# Mutating a minibinder against a baseplate J-like protein

The target was a baseplate protein J-like domain-containing protein from Methylobacterium, possibly just one domain of it.

Target sequence: MRVTVLTPPAALFNVPDAKLQAPVLAEADDLRVAGLLAAAQSRIERSWIGRAFGAQTLEARLDSFDEREIALPWPPLRSVASIVYVNDAGEEQTVDPASYFVFGIGTTGGSVAPIGGRWPSTPRRPEAIRIRYEAGYDDGDPELGTVRQAVLLMATQLHGLTAQDLSLRSESIEGVGETQWTVSDTASRLIMSAADDLLRDFVVWSC

Starting binder, 74 residues: SIPDEVIAFINQYERIAIEAGADNAGALTILLALLRAGIRELEKRQLTPDQQAELERFKRLAAEVEQRLREMAQ

Modelled complex:
């Protein structure tokens, strides 16, 4: 199963608030800050946690209907917009929405299954099936509290938070003139450790 | 040294959080997360007396920030 983002996720942190809460970002223009926030959110959603935190539209592509119940990745599932497949004649068909159940809306286990037993017949070929669905949390969901802060913190790391930004043109910072880049490396590790703490309640353990 | 670098970075972020305002829950949340990360890093190492004093200050500050955030959530 291959999943692509059709509509970008809703931003978890807006630019004015980000600049207010992380003044080091205030030196960058608004477009750069927005890009940093989007990149940080994408890393958290796709690489770290495996959830759609910002509301977004996704498309899952499958080669065949191998399973009766099809799990949709990047929870929480909000809705299924369409299921399209190629029939044995090579023609695209839309599955009647009334012919399948949608399970687990709002949970970590969103899925679809046919009401009447089986999915339509389709030739086994690459991407014969497309499922368009919406995923993510509602705006203002209290579960997103610490995730928003992790996005902000990660955006500061992507910006390249350095001793120069924090020291503000001062050699008097502990008198450590030769270690400016070392402070930046240490800052990066602390930021990642702090972000991990903020996200730990959303991590799925596979043991 | 790495302990001095940790201390310097956390002290700099503390100043940023103060400038953002004492009722800025976002800045305090980040400060608390960074304090906890820094405390873990410092506790792994042998520290000079001055560094140990900073570690103890960070622990007190983390407790104060945690309490402040709890109050703001009510």
């Amino acid at each position: 199963m291959r999943v692509t983002v059709l509509t970008p996720p809703a931003a978890l942190f807006n630019v004015p608030d980000a600049k207010l809460q992380a003044p080091v970002l205030a030196e960058a223009d608004d477009l750069r800050v927005a890009g940093l926030l989007a990149a940080a959110q994408s890393r958290i959603e796709r690489s770290w946690i495996g959830r759609a935190f910002g509301a977004q539209t996704l498309e899952a592509r499958l080669d065949s209907f191998d399973e009766r119940e099809i799990a949709l990745p990047w929870p929480p599932l909000r809705s299924v917009a369409s299921i399209v497949y190629v029939n044995d004649a090579g023609e695209e068909q839309t599955v009647d929405p009334a012919s399948y159940f949608v399970f687990g809306i709002g949970t970590t286990g969103g899925s679809v299954a046919p009401i009447g037993g089986r999915w339509p017949s389709t030739p086994r070929r690459p991407e014969a099936i497309r499922i368009r669905y919406e995923a993510g949390y509602d705006d203002g969901d209290p579960e997103l509290g610490t995730v928003r802060q992790a996005v902000l913190l990660m955006a500061t790391q992507l910006h390249g938070l350095t001793a120069q930004d924090l020291s503000l043109r001062s050699e008097s910072i502990e008198g450590v003139g030769e270690t400016q880049w070392t402070v930046s490396d240490t800052a990066s590790r602390l930021i990642m450790s702090a972000a991990d703490d903020l996200l730990r309640d959303f991590v799925v353990w596979s043991c | 040294s790495i302990p001095d670098e940790v201390i310097a970075f956390i002290n700099q972020y503390e100043r940023i959080a103060i400038e953002a305002g004492a009722d800025n829950a976002g800045a305090l949340t980040i400060l608390l997360a960074l304090l906890r990360a820094g405390i873990r890093e410092l506790e792994k190492r042998q520290l000079t007396p001055d560094q140990q004093a900073e570690l103890e200050r960070f622990k007190r500050l983390a407790a104060e920030v945690e309490q402040r955030l709890r109050e703001m959530a009510q």

All structures and binding effects described here came from computation, and none was measured.

## The middle of helix 2

The first mutant put leucine in place of both Gln12 and Ala37 of the binder. Gln12, on helix 1, had no steady partner, while Ala37, on helix 2, lay against the target's Ser193 and Ala194. The modelled interaction got much weaker, and the starting design remained the current lead. The binder could no longer be placed reliably, so there were no new contacts to inspect, but leucine may have been too bulky for the space at 37.

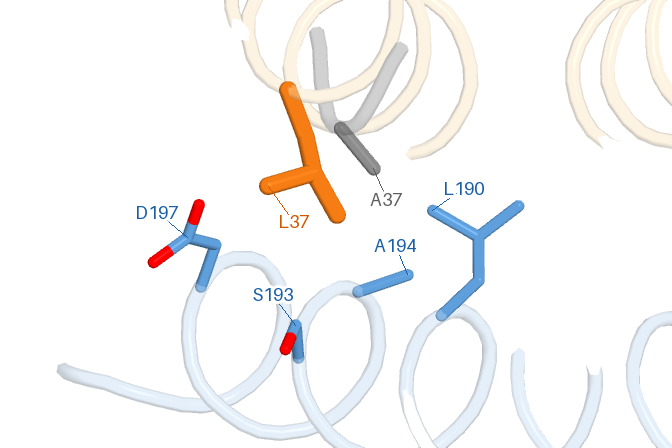
Leucine in place of binder Ala37 near target Ser193 and Ala194, with the old side chain gray, the new one orange and target residues blue. Dashes in these pictures mark polar contacts in a single prediction; the text goes by what most predictions agree on, which may be fewer bonds.

Leucine in place of Ala37 was next paired with asparagine in place of Arg40, which had hydrogen-bonded to the target's Ser193 and formed a salt bridge with its Asp197. Predicted binding weakened sharply, again without a trustworthy docked arrangement. Crowding at 37 would fit both mutants, although the short, neutral asparagine also could not have kept the salt bridge.

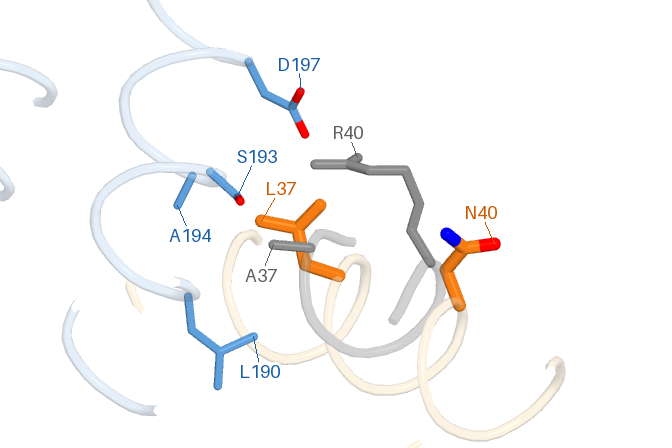
Leucine and asparagine in place of binder Ala37 and Arg40, beside target Leu190, Ser193, Ala194 and Asp197.

## Around the target's Gln21 and Pro23

Leucine in place of Ile16 changed a helix 1 side chain that rested on the target's Pro23. The modelled interaction got stronger, and this mutant became the current lead. Leu16 only grazed the target's Pro23 and Val24, so the contacts did not explain the gain. Leucine generally suits a helix better than the beta-branched isoleucine, which may have helped.

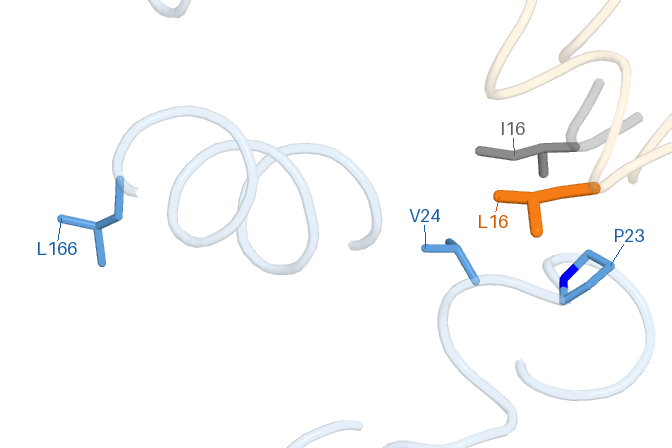
Leucine in place of binder Ile16, with target Pro23, Val24 and Leu166.

The next mutant carried glycine in place of Ala20, which sat against the target's Pro23, and lysine in place of Gly26, which lightly brushed the target's Gln21 and Gln149. It gave a weaker modelled interaction and was dropped. Lys26 settled against both glutamines, while Gly20 only just reached the target's Leu20 and Pro23. Glycine's flexibility and missing methyl group may have outweighed the new packing, but neither mutation was tested alone.

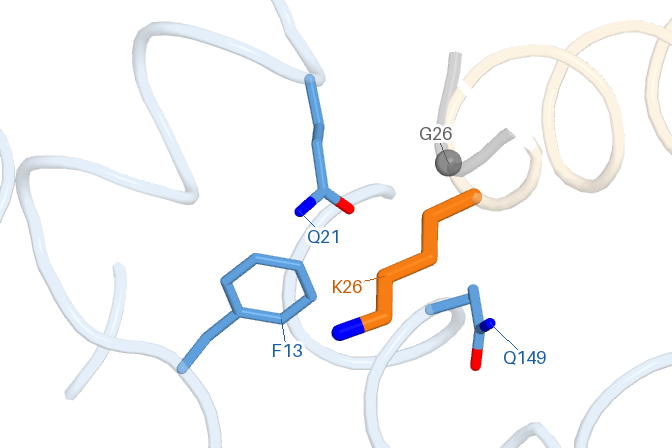
Lysine in place of binder Gly26, with target Phe13, Gln21 and Gln149.

## Along the faces of both helices

Valine in place of Ala37 came as a single mutation, at a site that in the current lead touched the target's Leu190, Ser193 and Ala194. The computed interaction weakened. Valine kept those neighbours, but binder Leu34 came off target Leu153, and binder Arg40 lost its hydrogen bond to target Ser193. Even this modest extra bulk probably wedged the helices apart, in keeping with the leucine mutants.

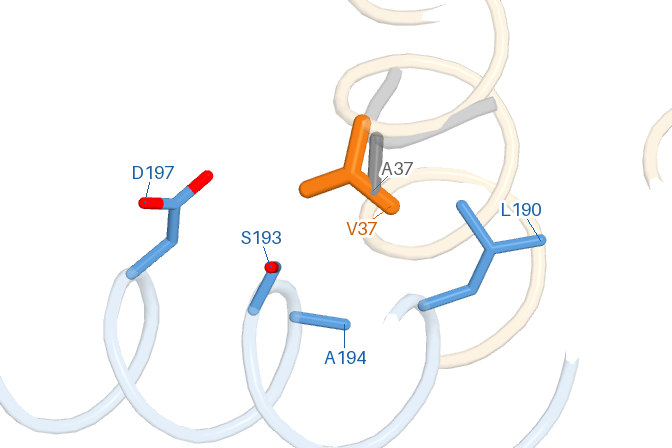
Valine in place of binder Ala37, facing target Leu190, Ser193, Ala194 and Asp197.

Glycine in place of Ala20 returned alongside valine in place of Ile30. The old residues had leaned on the target's Pro23 and Leu152, respectively. The modelled interaction became far weaker. The binder shifted, Gly20 held no lasting contact, and Val30 met the target's Leu153 instead. Trimming both side chains may have removed support that kept the binder seated.

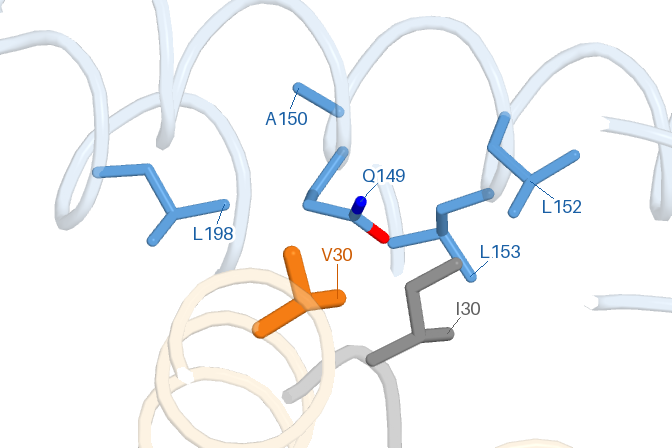
Valine in place of binder Ile30, near target Gln149, Leu152, Leu153 and Leu198.

Methionine in place of Gln12 altered a residue with no regular contact on the target. Predicted binding got weaker. Methionine found no steady partner either, leaving the result unexplained by the contacts.

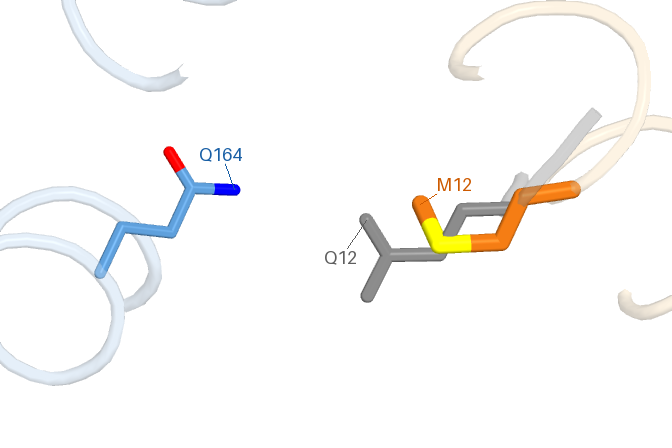
Methionine in place of binder Gln12, with target Gln164.

Aspartate in place of Glu5 was combined with glutamate in place of Arg40. Glu5 had packed against and hydrogen-bonded to the target's Thr186, and Arg40 had held the target's Ser193 and Asp197. A much weaker modelled interaction followed. Asp5 still touched the threonine but without the hydrogen bond, and Glu40 made no stable contact. Placing a negative charge near target Asp197 was a likely cost, though the shorter acid at 5 could have contributed.

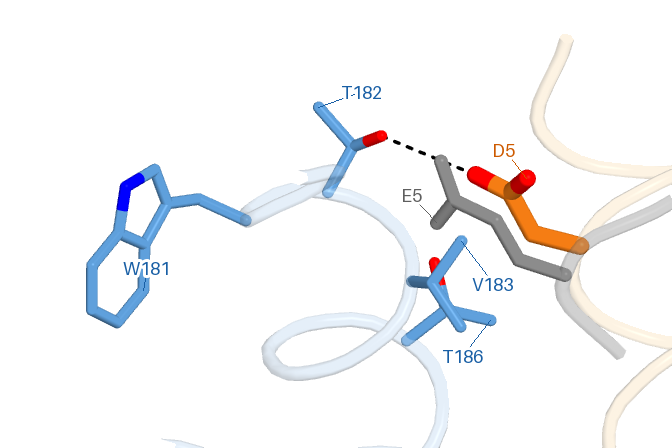
Aspartate in place of binder Glu5, near target Trp181, Thr182, Val183 and Thr186.

Another mutant joined methionine in place of the unengaged Gln12 with valine in place of Leu34, which nestled among the target's Leu153, Ile191 and Ala194. The interaction weakened in the model. Val34 merely skimmed target Ala194, and Met12 skimmed target Gln164 and Asp165. As the binder moved, its Ala20 left target Pro23, its Tyr13 reached target Leu153, and its Glu41 formed a salt bridge with target Arg189, which also came close to the like-charged binder Arg45. Lost hydrophobic packing at 34 was plausible as a cause, but Met12 alone had already been unfavorable.

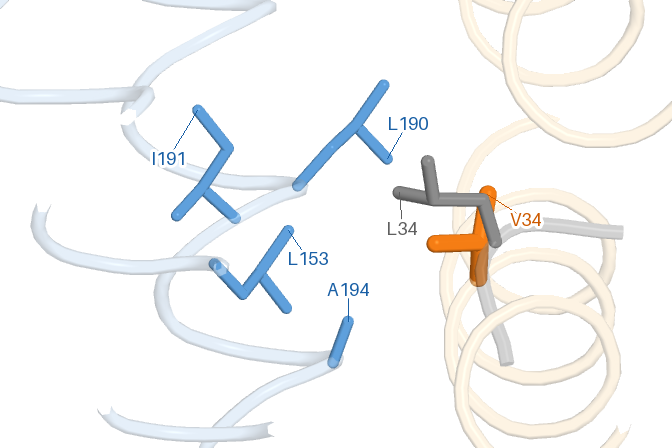
Valine in place of binder Leu34, with target Leu153, Leu190, Ile191 and Ala194.

## Opposite the target's Gln21 and Gln149

Valine in place of Tyr13 and glutamine in place of Gly26 changed two residues in faint contact with the target's Gln21, the glycine also with its Gln149. Computed binding got much weaker. Gln26 gained a hydrogen bond to target Gln21, but Val13 had no consistent partner, and binder Ala20 and Ala37 lost their packing against target Pro23 and Ala194, respectively. Either removing the aromatic ring or adding bulk at 26 could have disturbed the fit.

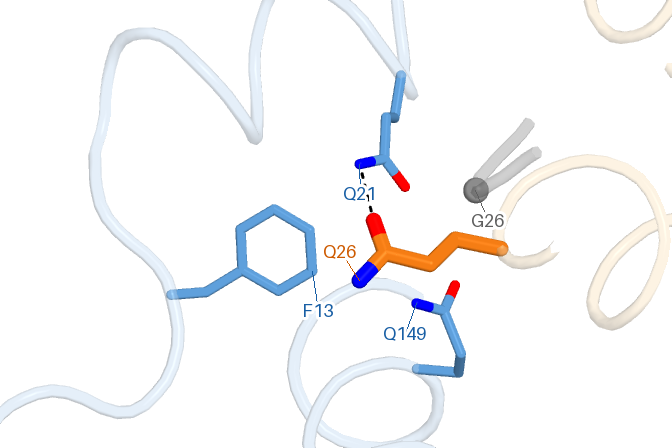
Glutamine in place of binder Gly26, beside target Phe13, Gln21 and Gln149.

Next came lysine in place of Leu16, which grazed the target's Pro23 and Val24, together with arginine in place of Ile30, which rested on the target's Leu152. The modelled interaction grew stronger, and both mutations entered the current lead. Lys16 lay against target Trp181. Arg30 hydrogen-bonded to the target's Gln21, including its backbone, and Gln149, and packed along the target's Gln149, Leu152 and Leu153, although binder Leu34 lost touch with that last leucine. Arginine seemed well suited to this mixed surface, offering an aliphatic stem to the leucines and a polar tip to the glutamines. Its contribution could not be separated from that of Lys16.

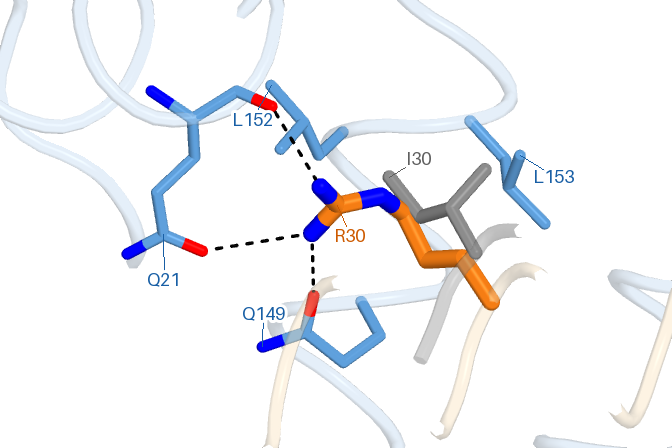
Arginine in place of binder Ile30, with target Gln21, Gln149, Leu152 and Leu153.

Leucine then went in place of Arg30, the partner of the target's Gln21 and Gln149, and isoleucine in place of Arg40, the partner of its Ser193 and Asp197. This made the predicted interaction far weaker. Leu30 contacted target Ala22, Leu152 and Leu153, while Ile40 found nothing to hold. Binder Ile10 and Leu34 picked up target Leu190 and Leu153, respectively, but binder Ala33 and Leu34 both left target Ala194. The new hydrophobic contacts apparently could not make up for the polar ones lost at the two sites.

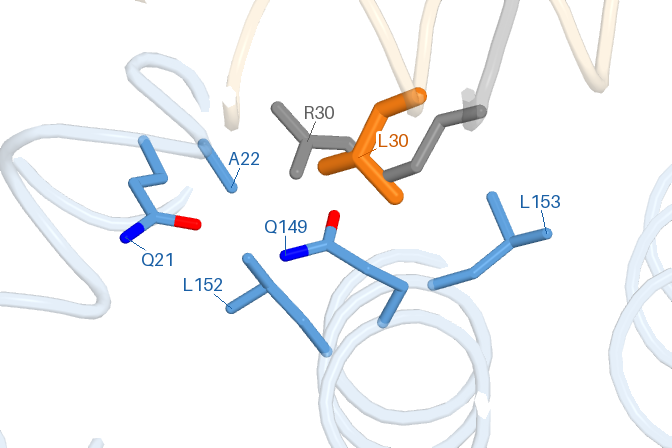
Leucine in place of binder Arg30, among target Gln21, Ala22, Gln149, Leu152 and Leu153.

Leucine in place of Gly26 was tried with valine in place of Arg30. Both old residues faced the target's Gln21 and Gln149, the glycine loosely and the arginine through hydrogen bonds. The modelled interaction weakened greatly. Leu26 made no persistent contact, Val30 sat against target Gln149 and Leu153 without hydrogen bonds, and binder Leu34 lost target Ile191. The missing arginine tip was a likely reason, with the bulk at 26 another possibility.

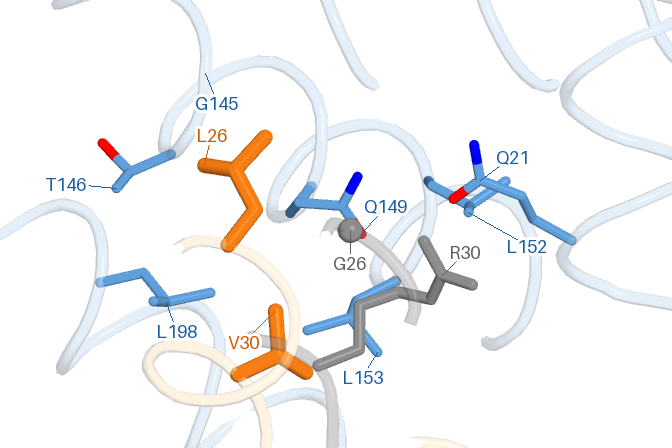
Valine and leucine in place of binder Arg30 and Gly26, near target Gln21, Thr146, Gln149, Leu152 and Leu153.

Serine in place of Ala27 added a hydroxyl at a helix 2 position with no steady target contact. Predicted binding was essentially unchanged, and the current lead kept its alanine. The binder shifted, with Ser27 just reaching target Gln21 and binder Glu5 meeting target Val183. These contacts were presumably too marginal to matter.

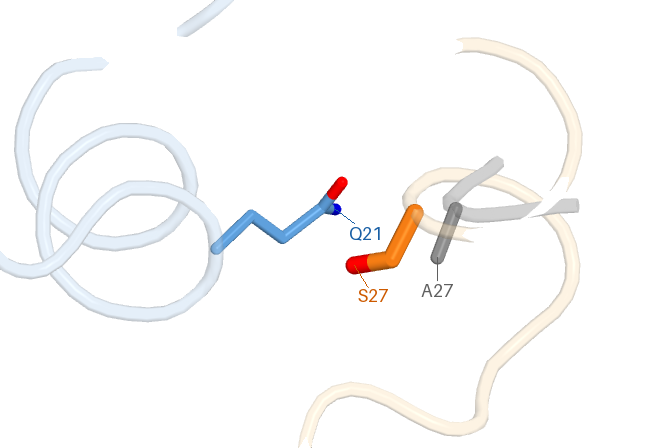
Serine in place of binder Ala27, beside target Gln21.

## From the target's Leu190 to its Trp181 and Leu153

On helix 1, threonine went in place of Val6, which packed against the target's Leu190, and arginine in place of Gln12, which by now brushed the target's Gln180 and Trp181. The modelled interaction stayed about the same, and neither mutation was kept. Thr6 preserved the leucine contact, probably because it shares valine's branched shape, while Arg12 formed no lasting contact.

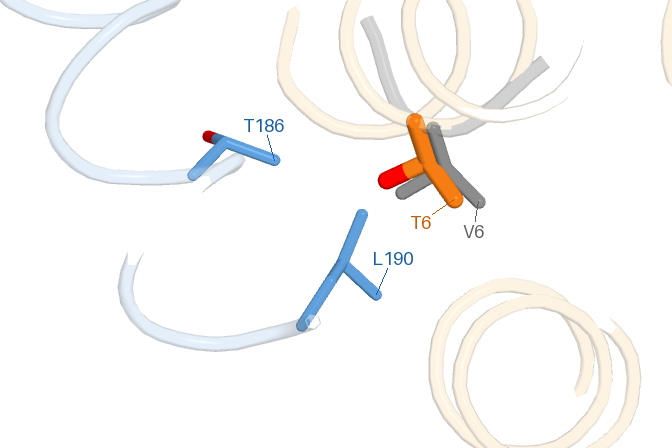
Threonine in place of binder Val6, with target Thr186 and Leu190.

Isoleucine in place of Val6 was paired with tryptophan in place of Tyr13. The valine lay on the target's Leu190, and the tyrosine now lay on its Leu153. The modelled interaction got stronger, making this mutant the current lead. Ile6 kept the same partner, while Trp13 spanned the target's Ala22, Leu153, Thr156 and Trp181. Binder Lys16, Leu34 and Glu41 gained packing against target Pro23, Leu153 and Leu190, respectively, although Arg30 lost its bond to the backbone of target Gln21 and Leu34 left target Ile191. The larger indole ring plausibly filled a space between several target segments, but isoleucine may have shared in the gain.

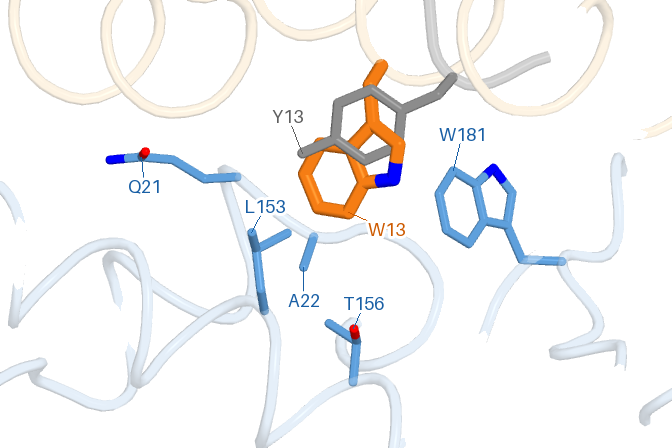
Tryptophan in place of binder Tyr13, among target Gln21, Ala22, Leu153, Thr156 and Trp181.

Lysine in place of Gln12 changed a residue that, in this lead, both packed against and hydrogen-bonded to the target's Trp181. The computed interaction hardly moved, so glutamine stayed. Lys12 had no stable contact, suggesting that the glutamine's hydrogen bond had been worth little.

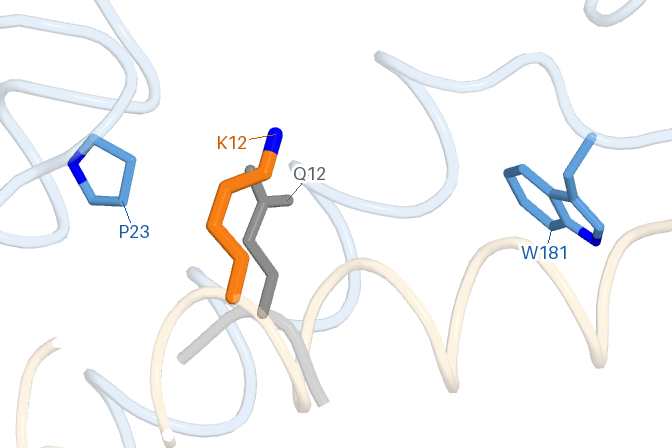
Lysine in place of binder Gln12, with target Pro23 and Trp181.

Arginine in place of Lys16 was combined with isoleucine in place of Arg30. Lys16 had rested on the target's Pro23, while Arg30 had hydrogen-bonded to the target's Gln21 and Gln149 and lain along its Gln149, Leu152 and Leu153. The modelled interaction got much weaker. Both new residues kept the packing partners of the old ones, but the hydrogen bonds at 30 vanished and binder Glu41 came off target Leu190. This pointed to the value of those bonds, although Arg16 was never tested separately.

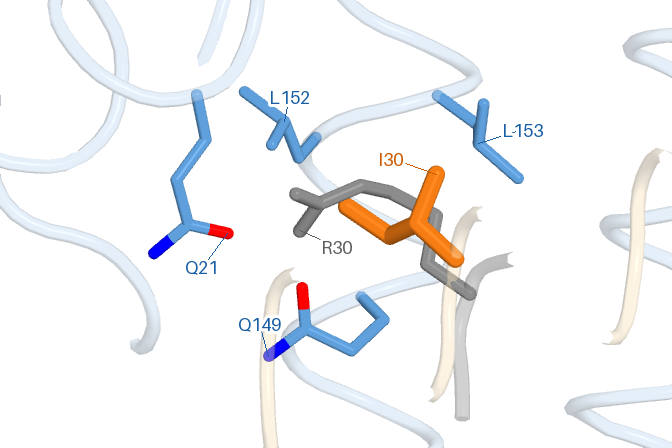
Isoleucine in place of binder Arg30, facing target Gln21, Gln149, Leu152 and Leu153.

## The interface as a whole

The best design carried isoleucine in place of Val6, tryptophan in place of Tyr13, lysine in place of Ile16 and arginine in place of Ile30. Its modelled interaction was much stronger than that of the starting design, and its interface was predicted with confidence.

Final binder: SIPDEIIAFINQWERKAIEAGADNAGALTRLLALLRAGIRELEKRQLTPDQQAELERFKRLAAEVEQRLREMAQ

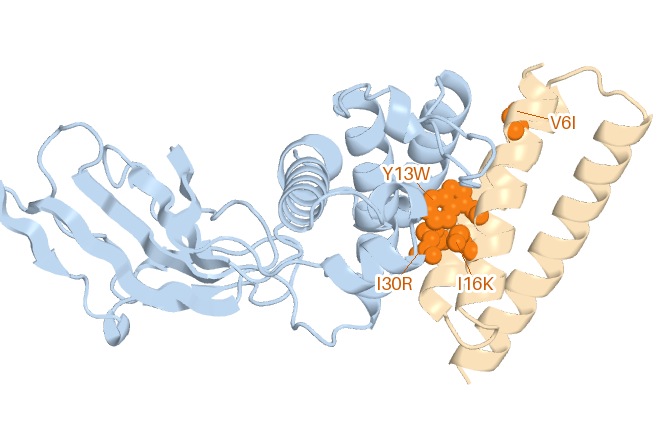
The final complex, with the target pale blue, the binder pale orange and side chains that differ from the start as orange spheres.

The predictions favored a hydrophobic face across two binder helices, flanked by polar contacts. On helix 1, that meant a branched side chain at 6 against target Leu190, the unvaried Phe9 against target Trp181, Ala187, Leu190 and Ile191, and a large aromatic at 13 reaching target Leu153 and Trp181. Glu5 supplied a hydrogen bond to target Thr186, and Lys16 covered target Pro23. Position 12 tolerated glutamine, lysine or arginine, while methionine was disfavored.

On helix 2, the predictions favored arginine at 30 for the target's Gln21 and Gln149, leucine at 34 for its Leu153 and Ala194, alanine at 37 close against its Ser193 and Ala194, and arginine at 40 for its Ser193 and Asp197. Every mutant that replaced either arginine had much weaker predicted binding, though each also carried a second mutation.

The clearest thing to avoid was extra bulk at 37. Paired mutations also argued, less directly, against glycine at 20, large residues at 26, smaller ones at 13 or 34, and purely hydrophobic substitutes for the two arginines.